# Mutations in a nanobody against ATP synthase epsilon chain 2

The target, from ATP synthase epsilon chain 2 of Ralstonia nicotianae, has this sequence: MPLLTVDVVTAEERLYQGTAKFVVVPGTEGELGILPGHEPLLTRLRPGTVRVTLENDDEVILFVAGGFAHILPQEVILLADTAVRARDLDEAKAQQARKAAEELLQNSRSKIDYARAQAELAEAVAQLAAIERARRRRR

The starting nanobody, numbered sequentially rather than by an antibody scheme, is: EVQLVESGGGLVQPGRSLTLSCAASGFPIDNYLMGWYRQAPGKQRELVAAIDGELTDYADSVKGRFTISRDNAKNSIYLQMNSLRPEDTALYYCAAYSSSSGSRYWGQGTQVTVSS

Modelled complex:
Amino acid sequence: MPLLTVDVVTAEERLYQGTAKFVVVPGTEGELGILPGHEPLLTRLRPGTVRVTLENDDEVILFVAGGFAHILPQEVILLADTAVRARDLDEAKAQQARKAAEELLQNSRSKIDYARAQAELAEAVAQLAAIERARRRRR
Amino acid sequence: EVQLVESGGGLVQPGRSLTLSCAASGFPIDNYLMGWYRQAPGKQRELVAAIDGELTDYADSVKGRFTISRDNAKNSIYLQMNSLRPEDTALYYCAAYSSSSGSRYWGQGTQVTVSS
């Protein structure tokens, strides 16, 4: 069975390294599914969930705040701006961040404040989605 | 002994151009995923542009204004920055990713300041 080497790397560290039979990444135009043998591609990531399906069908779920995916036939490298394993995300903190961003949007006084609040909201929502997906796997 | 040395930073007015250079030693760049990152004060380091062979991509904020290129004979990559804006002010880093070690090599950075 062909497998992919998967690396998730931030500026400071390699957050995850493993092998997978399938990887889903949050591309700018939608989720991108990657099987071994995929054509070489360098593309941007939006904030979202990365799903790594292992050979035994277990799933590793990560959140990325954006970055780039470097895809080769036997390798996927995610150069993430920020990344966290879903198991390490704090739901209460993510819900607080969402609420704070929603309040900031309601009270925005400039285009810069509004755009910043939207980016913070998008990140918080993506973190909550990654947490929820990890919980569904356990059910 | 891997080294990446950036140069070409400076103080420029908005709308002007700069070209950054990154000279690599201790490894041939044609076997590496190379990139330019930047870090503005109080912000996390972000990827601006990446190159591997003929594949390139850019952050949305610089697409259409910045061009990454490489010269394998000089073992260097470049970042042509046109139509510079104050929000492009940052310390710019050259980086190389090694898939065999899983490590990224970094330069010390070159400062770009865009102000009136």

All structures and binding effects described here are computed, not measured.

## S to Y at position 99, R to M at position 104

The first design changes S to Y at position 99 and R to M at position 104, both in CDR3, and is predicted to impair binding. Originally, binder S99 grazes target R14 and E75, while binder R104 hydrogen bonds to the backbone of target T10. The mutant cannot be placed reliably on the target, so its contacts offer no explanation. The starting design is kept.

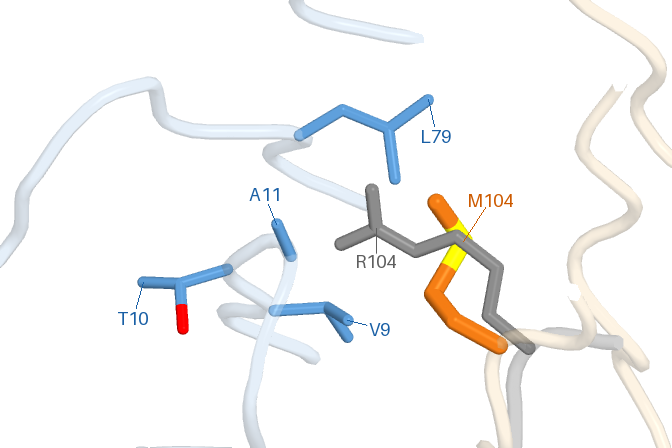
R to M at position 104, with the old side chain gray, the new one orange, and target V9, T10, A11 and L79 blue. Here and below, any dashes link polar atoms that lie close in one sampled model; the description keeps to bonds found in a majority of the models.

## D to E at position 57, Y to H at position 97

Combining D to E at position 57 in CDR2 with Y to H at position 97 in CDR3 is predicted to improve binding greatly. Like aspartate, glutamate lies against target L42, T43 and F68 and hydrogen bonds to the R44 backbone, but it also packs against R44, plausibly through its extra methylene. Histidine preserves tyrosine's hydrogen bond to target D7 and its contact with V9 and I77, using a smaller ring. Neither mutation can be credited alone, and both are carried forward.

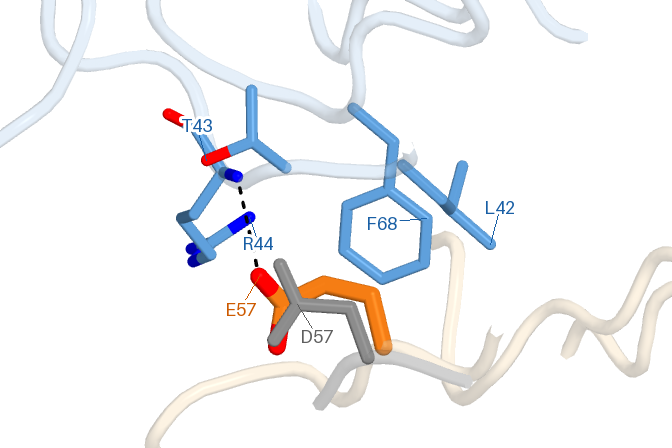
D to E at position 57, beside target L42, T43, R44 and F68.

## S to A at position 99

Changing S to A at position 99 is predicted to improve binding. In the best design so far, the serine touches target D7 and I77 and hydrogen bonds to E75 and, through its backbone, Q17. Alanine simply rests against target E75 and I77. The lost bonds may not have repaid the cost of taking a hydroxyl out of water, whereas a methyl group suits the neighboring isoleucine. Alanine is retained.

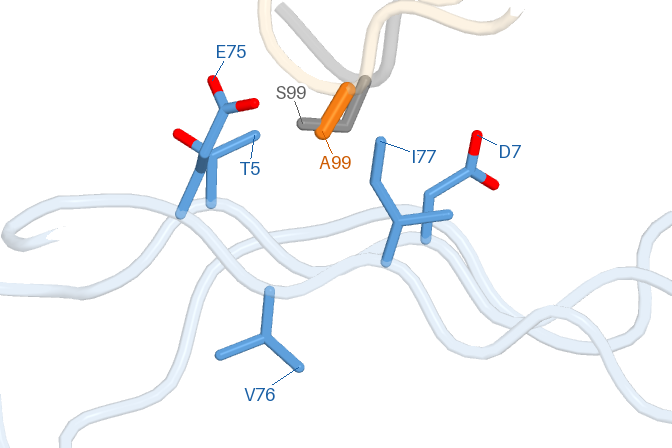
S to A at position 99, with target D7, E75 and I77.

## E to D at position 54

With E to D at position 54 in CDR2, predicted binding is essentially unchanged. Neither acid makes lasting contact with the target, which probably explains why side-chain length matters little. Nearby, binder Y58 gains a backbone hydrogen bond to target R44 as binder E57 loses its bond to that residue. The mutation is not kept.

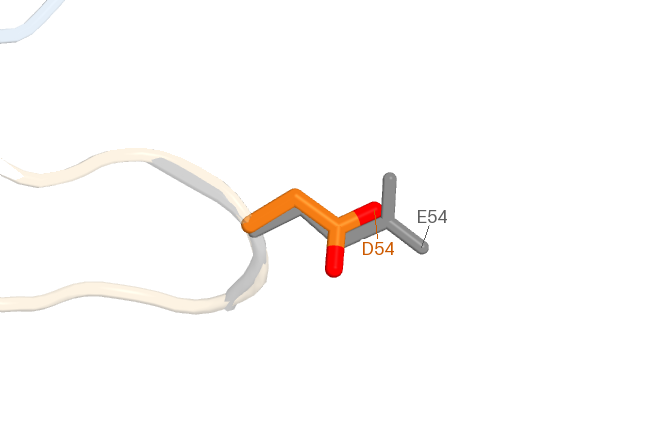
E to D at position 54, with no target residue near enough to draw.

## T to Y at position 56, S to L at position 98

Together, T to Y at position 56 in CDR2 and S to L at position 98 in CDR3 are predicted to impair binding slightly. Tyrosine only skims target L42, as threonine does, and leucine loses serine's faint contact with target D7 and I77. Binder L33 also parts from target I77. The added bulk apparently finds nothing to fill, and both mutations are dropped.

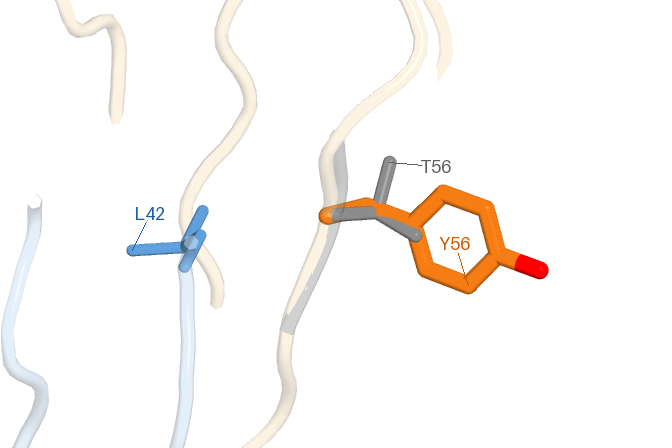
T to Y at position 56, near target L42.

## L to Y at position 33, S to I at position 98

Mutating L to Y at position 33 in CDR1 and S to I at position 98 is predicted to impair binding severely. Binder L33 normally sits against target L42, H70, I77 and L79, a largely hydrophobic patch of strand residues, while binder S98 is peripheral. A larger, hydroxyl-bearing ring may fit that patch poorly, but the mutant has no dependable modelled position and the isoleucine could also contribute. The design is set aside.

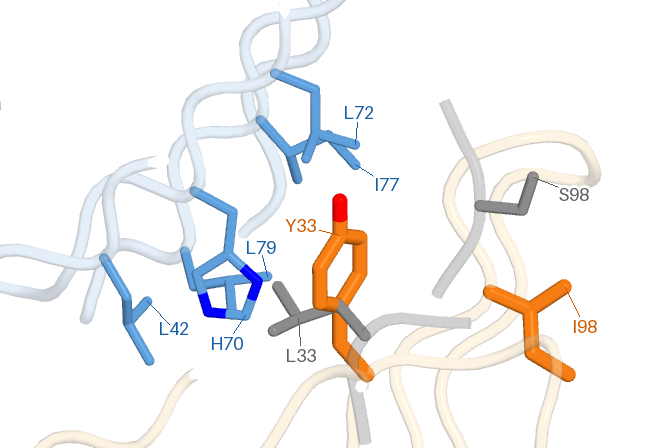
L to Y at position 33 and S to I at position 98, with target L42, H70, I77 and L79.

## Y to W at position 58, S to N at position 100

Predicted binding is impaired by Y to W at position 58 in CDR2 together with S to N at position 100 in CDR3. Tryptophan, like tyrosine, merely brushes target R44 and F68. Asparagine turns serine's marginal contacts with target T5 and E75 into hydrogen bonds, and binder E57 trades its bond to the target R44 backbone for a salt bridge. These contacts do not readily explain the decline, and neither mutation is kept.

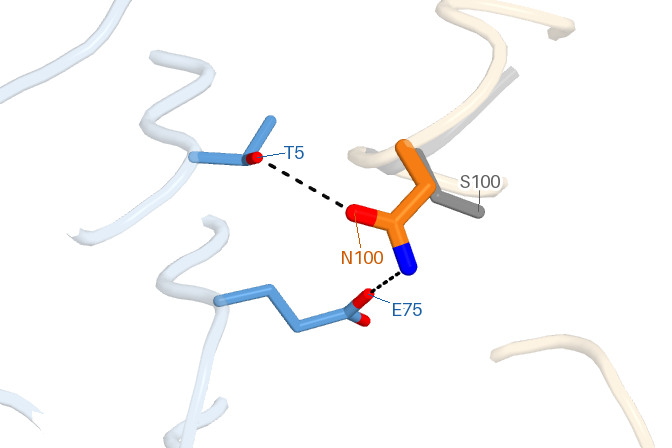
S to N at position 100, beside target T5 and E75.

## D to Y at position 52, A to L at position 59

Two CDR2 mutations, D to Y at position 52 and A to L at position 59, leave predicted binding about the same. Tyrosine gives up aspartate's hydrogen bond to target H70 but still lies against it and also reaches L72. Leucine adds a glancing touch of target R44 to alanine's faint contact with F68. New packing may offset the lost bond. The best design so far stands.

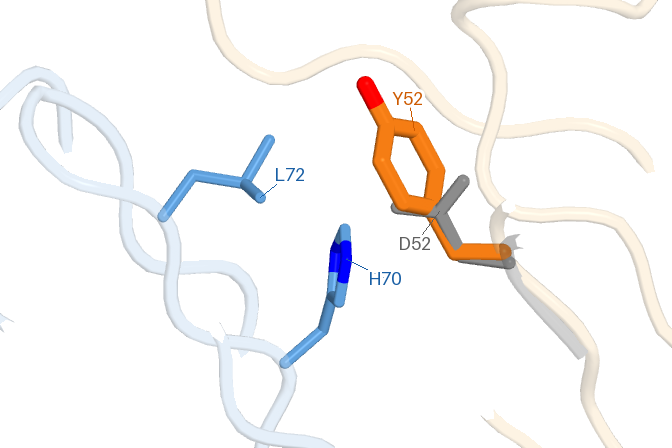
D to Y at position 52, with target H70 and L72.

## R to L at position 104

On its own, R to L at position 104 is predicted to impair binding. Leucine preserves arginine's contact with target V9, but its side chain cannot hydrogen bond to the T10 backbone. Binder L33 and Y37 also lose their contacts with target I77 and A11, respectively. Despite new hydrogen bonds elsewhere, this target loop seems to need a long side chain with a polar tip. Arginine stays.

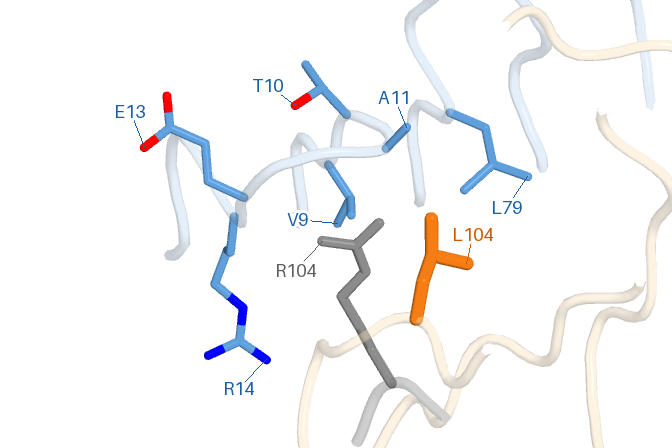
R to L at position 104, near target V9, T10, A11 and R14.

## A to W at position 59, R to W at position 104

A design with A to W at position 59 and R to W at position 104 is predicted to impair binding greatly. Binder W59 reaches target G66, G67 and D81, and binder W104 lies on target V9 and L79 without arginine's bond to T10. Meanwhile, binder L33 and A99 separate from target I77, and A99 from target E75. The large rings may gain their contacts by displacing better ones. Both are discarded.

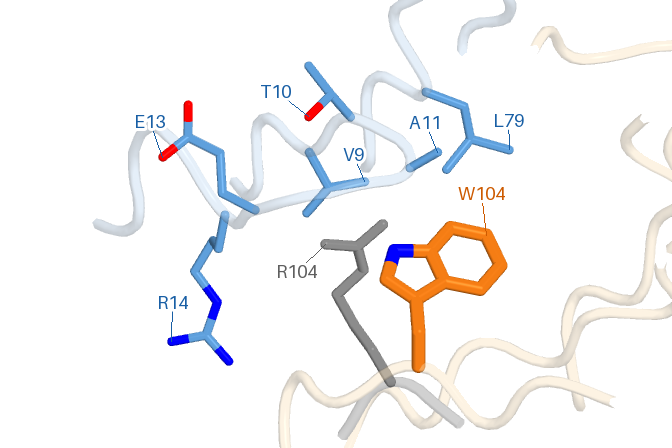
R to W at position 104, with target V9, T10 and L79.

## N to D at position 31, S to A at position 103

Little change in binding is predicted for N to D at position 31 in CDR1 with S to A at position 103 in CDR3. Neither position engages the target consistently, before or after, so the added charge and the removed hydroxyl probably have little to act on. The mutations are not adopted.

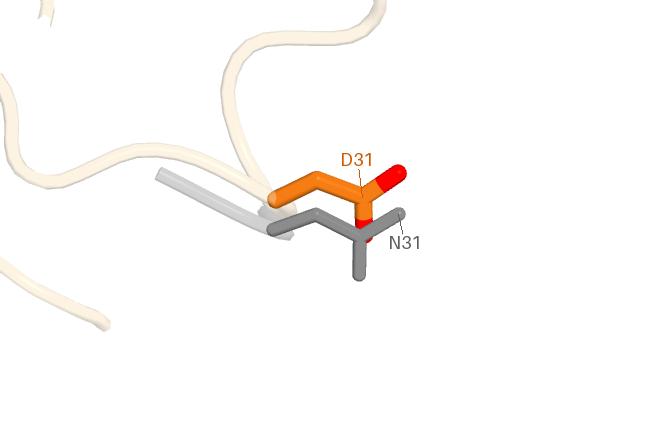
N to D at position 31, with no target residue within drawing range.

## G to E at position 102

Changing G to E at position 102 in CDR3 has no appreciable effect on predicted binding. Both residues hydrogen bond to target R14 through their own backbone, an interaction that needs no side chain. The new carboxylate forms no salt bridge with that arginine, which may be why it adds nothing. The best design so far is unchanged.

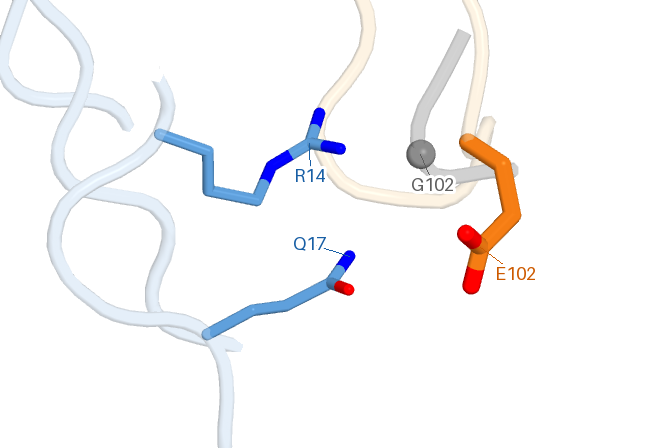
G to E at position 102, beside target R14 and Q17.

## A to S at position 99, G to S at position 102

Reverting A to S at position 99 while changing G to S at position 102 is predicted to impair binding slightly. Binder S99 recovers its hydrogen bonds to target E75 and Q17. Binder S102 keeps the backbone bond to target R14 and adds a bond to Q17. The result agrees with the earlier preference for alanine at 99 and suggests that extra hydrogen bonds need not bring a net gain. Neither serine is kept.

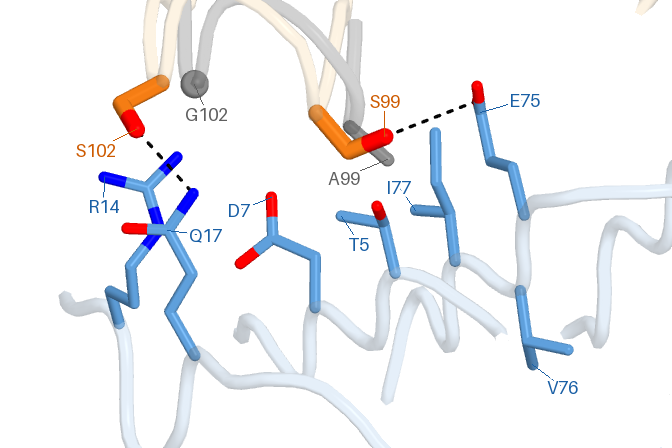
A to S at position 99 and G to S at position 102, with target D7, R14, Q17, E75 and I77.

## E to M at position 57, S to A at position 103

Pairing E to M at position 57 with S to A at position 103 is predicted to impair binding. Methionine still covers target L42, T43 and F68 but loses both the packing and the hydrogen bond that glutamate makes with R44. Binder position 103 remains out of steady contact, and its mutation appeared harmless in an earlier pair, so the loss at target R44 is the likelier cause. The pair is dropped.

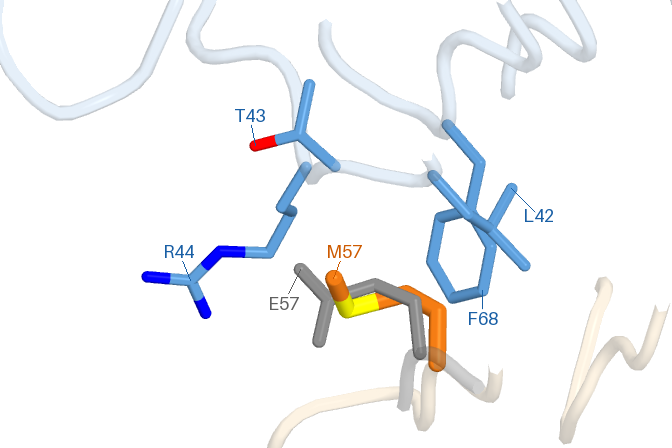
E to M at position 57, near target L42, T43, R44 and F68.

## A to L at position 59

Taken alone, A to L at position 59 is predicted to impair binding slightly. Alanine grazes target F68, and leucine does little more at F68 and R44. The adjacent binder residue, D60, loses its salt bridge and packing with target R44, so the larger side chain may disturb a useful charge pair. Alanine remains.

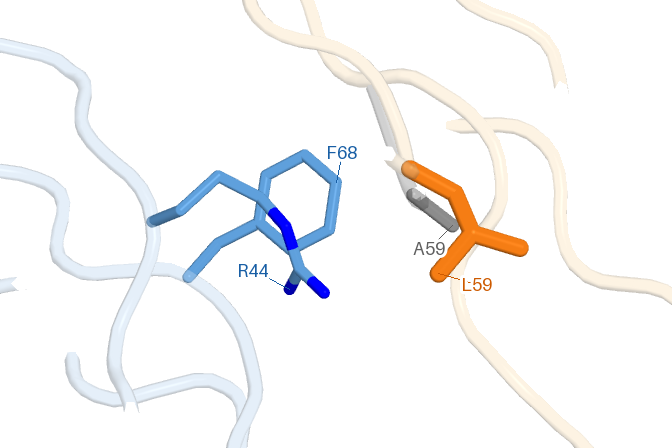
A to L at position 59, with target R44 and F68.

## D to S at position 52, G to N at position 102

Introducing D to S at position 52 and G to N at position 102 is predicted to improve binding slightly. Serine keeps aspartate's hydrogen bond and packing with target H70 without carrying a charge. Asparagine hydrogen bonds to target R14 and Q17, where glycine offers only a backbone bond to R14. Binder H97 and A99 gain packing against target D7, although binder E57 loses its bond to the target R44 backbone. Either mutation could account for the gain, and both are carried forward.

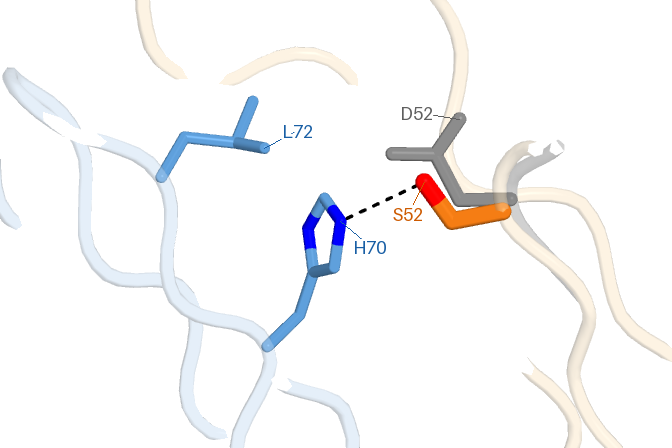
D to S at position 52, beside target H70 and L72.

## N to D at position 31, E to D at position 54

Predicted binding holds about level with N to D at position 31 and E to D at position 54. Neither the old nor the new residues form persistent target contacts, consistent with the earlier neutral results at these positions. Neither mutation is taken up.

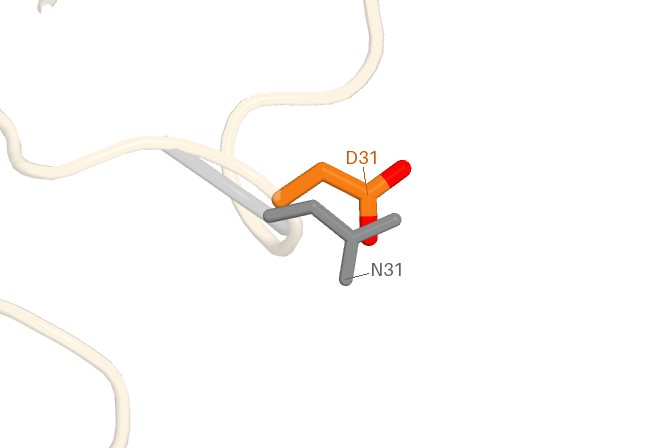
N to D at position 31, with no target residue close enough to show.

## L to Y at position 55, Y to W at position 58

In CDR2, L to Y at position 55 with Y to W at position 58 is predicted to impair binding. Tyrosine keeps leucine's contacts with target P40, L41 and L42 and adds a hydrogen bond to the P40 backbone, while tryptophan stays marginal. However, binder L47 loses its packing against target F68, as does binder S52 against target H70, hinting at a shifted interface. Both designs containing W58 fare worse, but neither isolates it. The mutations are discarded.

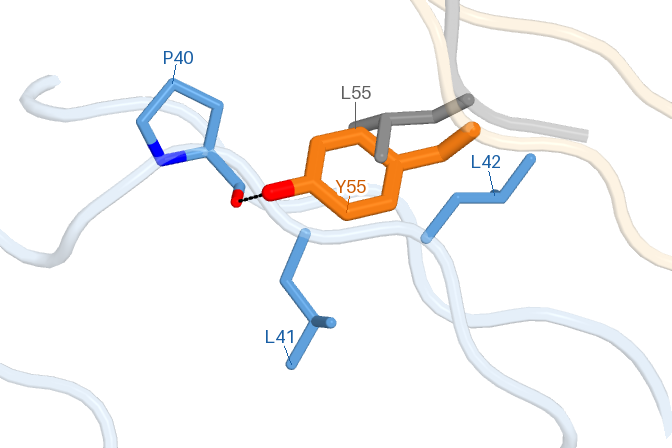
L to Y at position 55, with target P40, L41 and L42.

## H to I at position 97, A to K at position 99

Changing H to I at position 97 and A to K at position 99 is predicted to impair binding. Isoleucine cannot supply histidine's hydrogen bond to target D7, and it leaves V9 and I77 for L79. Lysine lies against target H70 and L72, away from alanine's site at D7, E75 and I77. CDR3 appears to be displaced, and the positive charge pairs with neither target acid. The design is not kept.

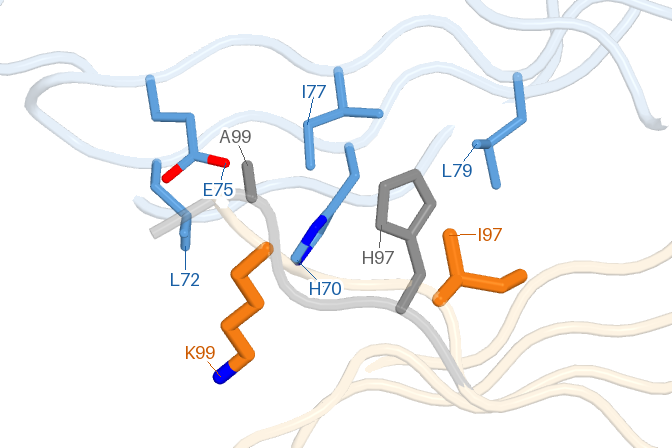
H to I at position 97 and A to K at position 99, with the old binder overlaid on the new pose near target H70, L72, E75, I77 and L79.

## The resulting design and the target's preferences

The best design overall carries D to S at position 52, D to E at position 57, Y to H at position 97, S to A at position 99 and G to N at position 102. Together these are predicted to improve binding greatly over the start, and the interface is modelled with confidence.

Its sequence is: EVQLVESGGGLVQPGRSLTLSCAASGFPIDNYLMGWYRQAPGKQRELVAAISGELTEYADSVKGRFTISRDNAKNSIYLQMNSLRPEDTALYYCAAHSASSNSRYWGQGTQVTVSS

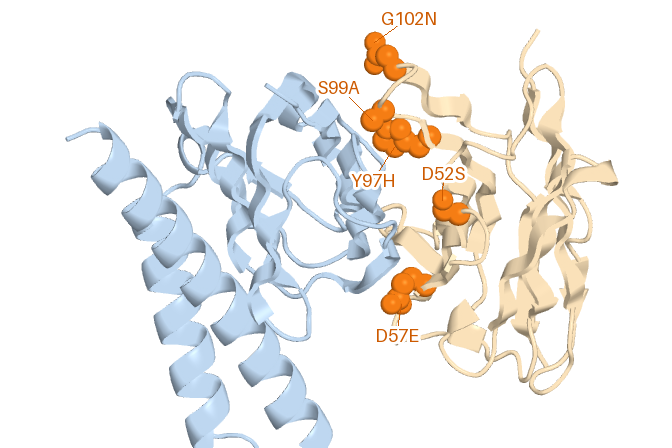
The final complex, with the target pale blue, the binder pale orange and the side chains that differ from the start as orange spheres.

The predictions favor a hydrophobic center of moderately sized side chains. Binder L33, L47, A50 and L55 cover the target surface around L42, F68, I77 and L79, while framework residues Y37, R45 and W106 meet target A11. At binder position 99, a small nonpolar alanine against target I77 is preferred to serine.

Around this center, the predictions favor polar groups with suitable reach: glutamate at binder positions 57 and aspartate at 60 for target R44, a hydrogen-bonding ring such as histidine at 97 for target D7, and arginine at 104 for the target T10 backbone. Serine at 52, facing target H70, and asparagine at 102, facing target R14 and Q17, are slightly favored as a pair.

The predictions disfavor designs that put hydrophobic residues in place of the polar ones at binder positions 57, 97 and 104, or add bulk at 33, 55, 58, 98 or 99, although among these only position 104 is tested alone. Leucine at 59 carries a slight predicted cost, and conservative changes at 31, 54 and 103 make little difference. A new hydrogen bond or a larger side chain is no assurance of better predicted binding, particularly when existing contacts are lost with it.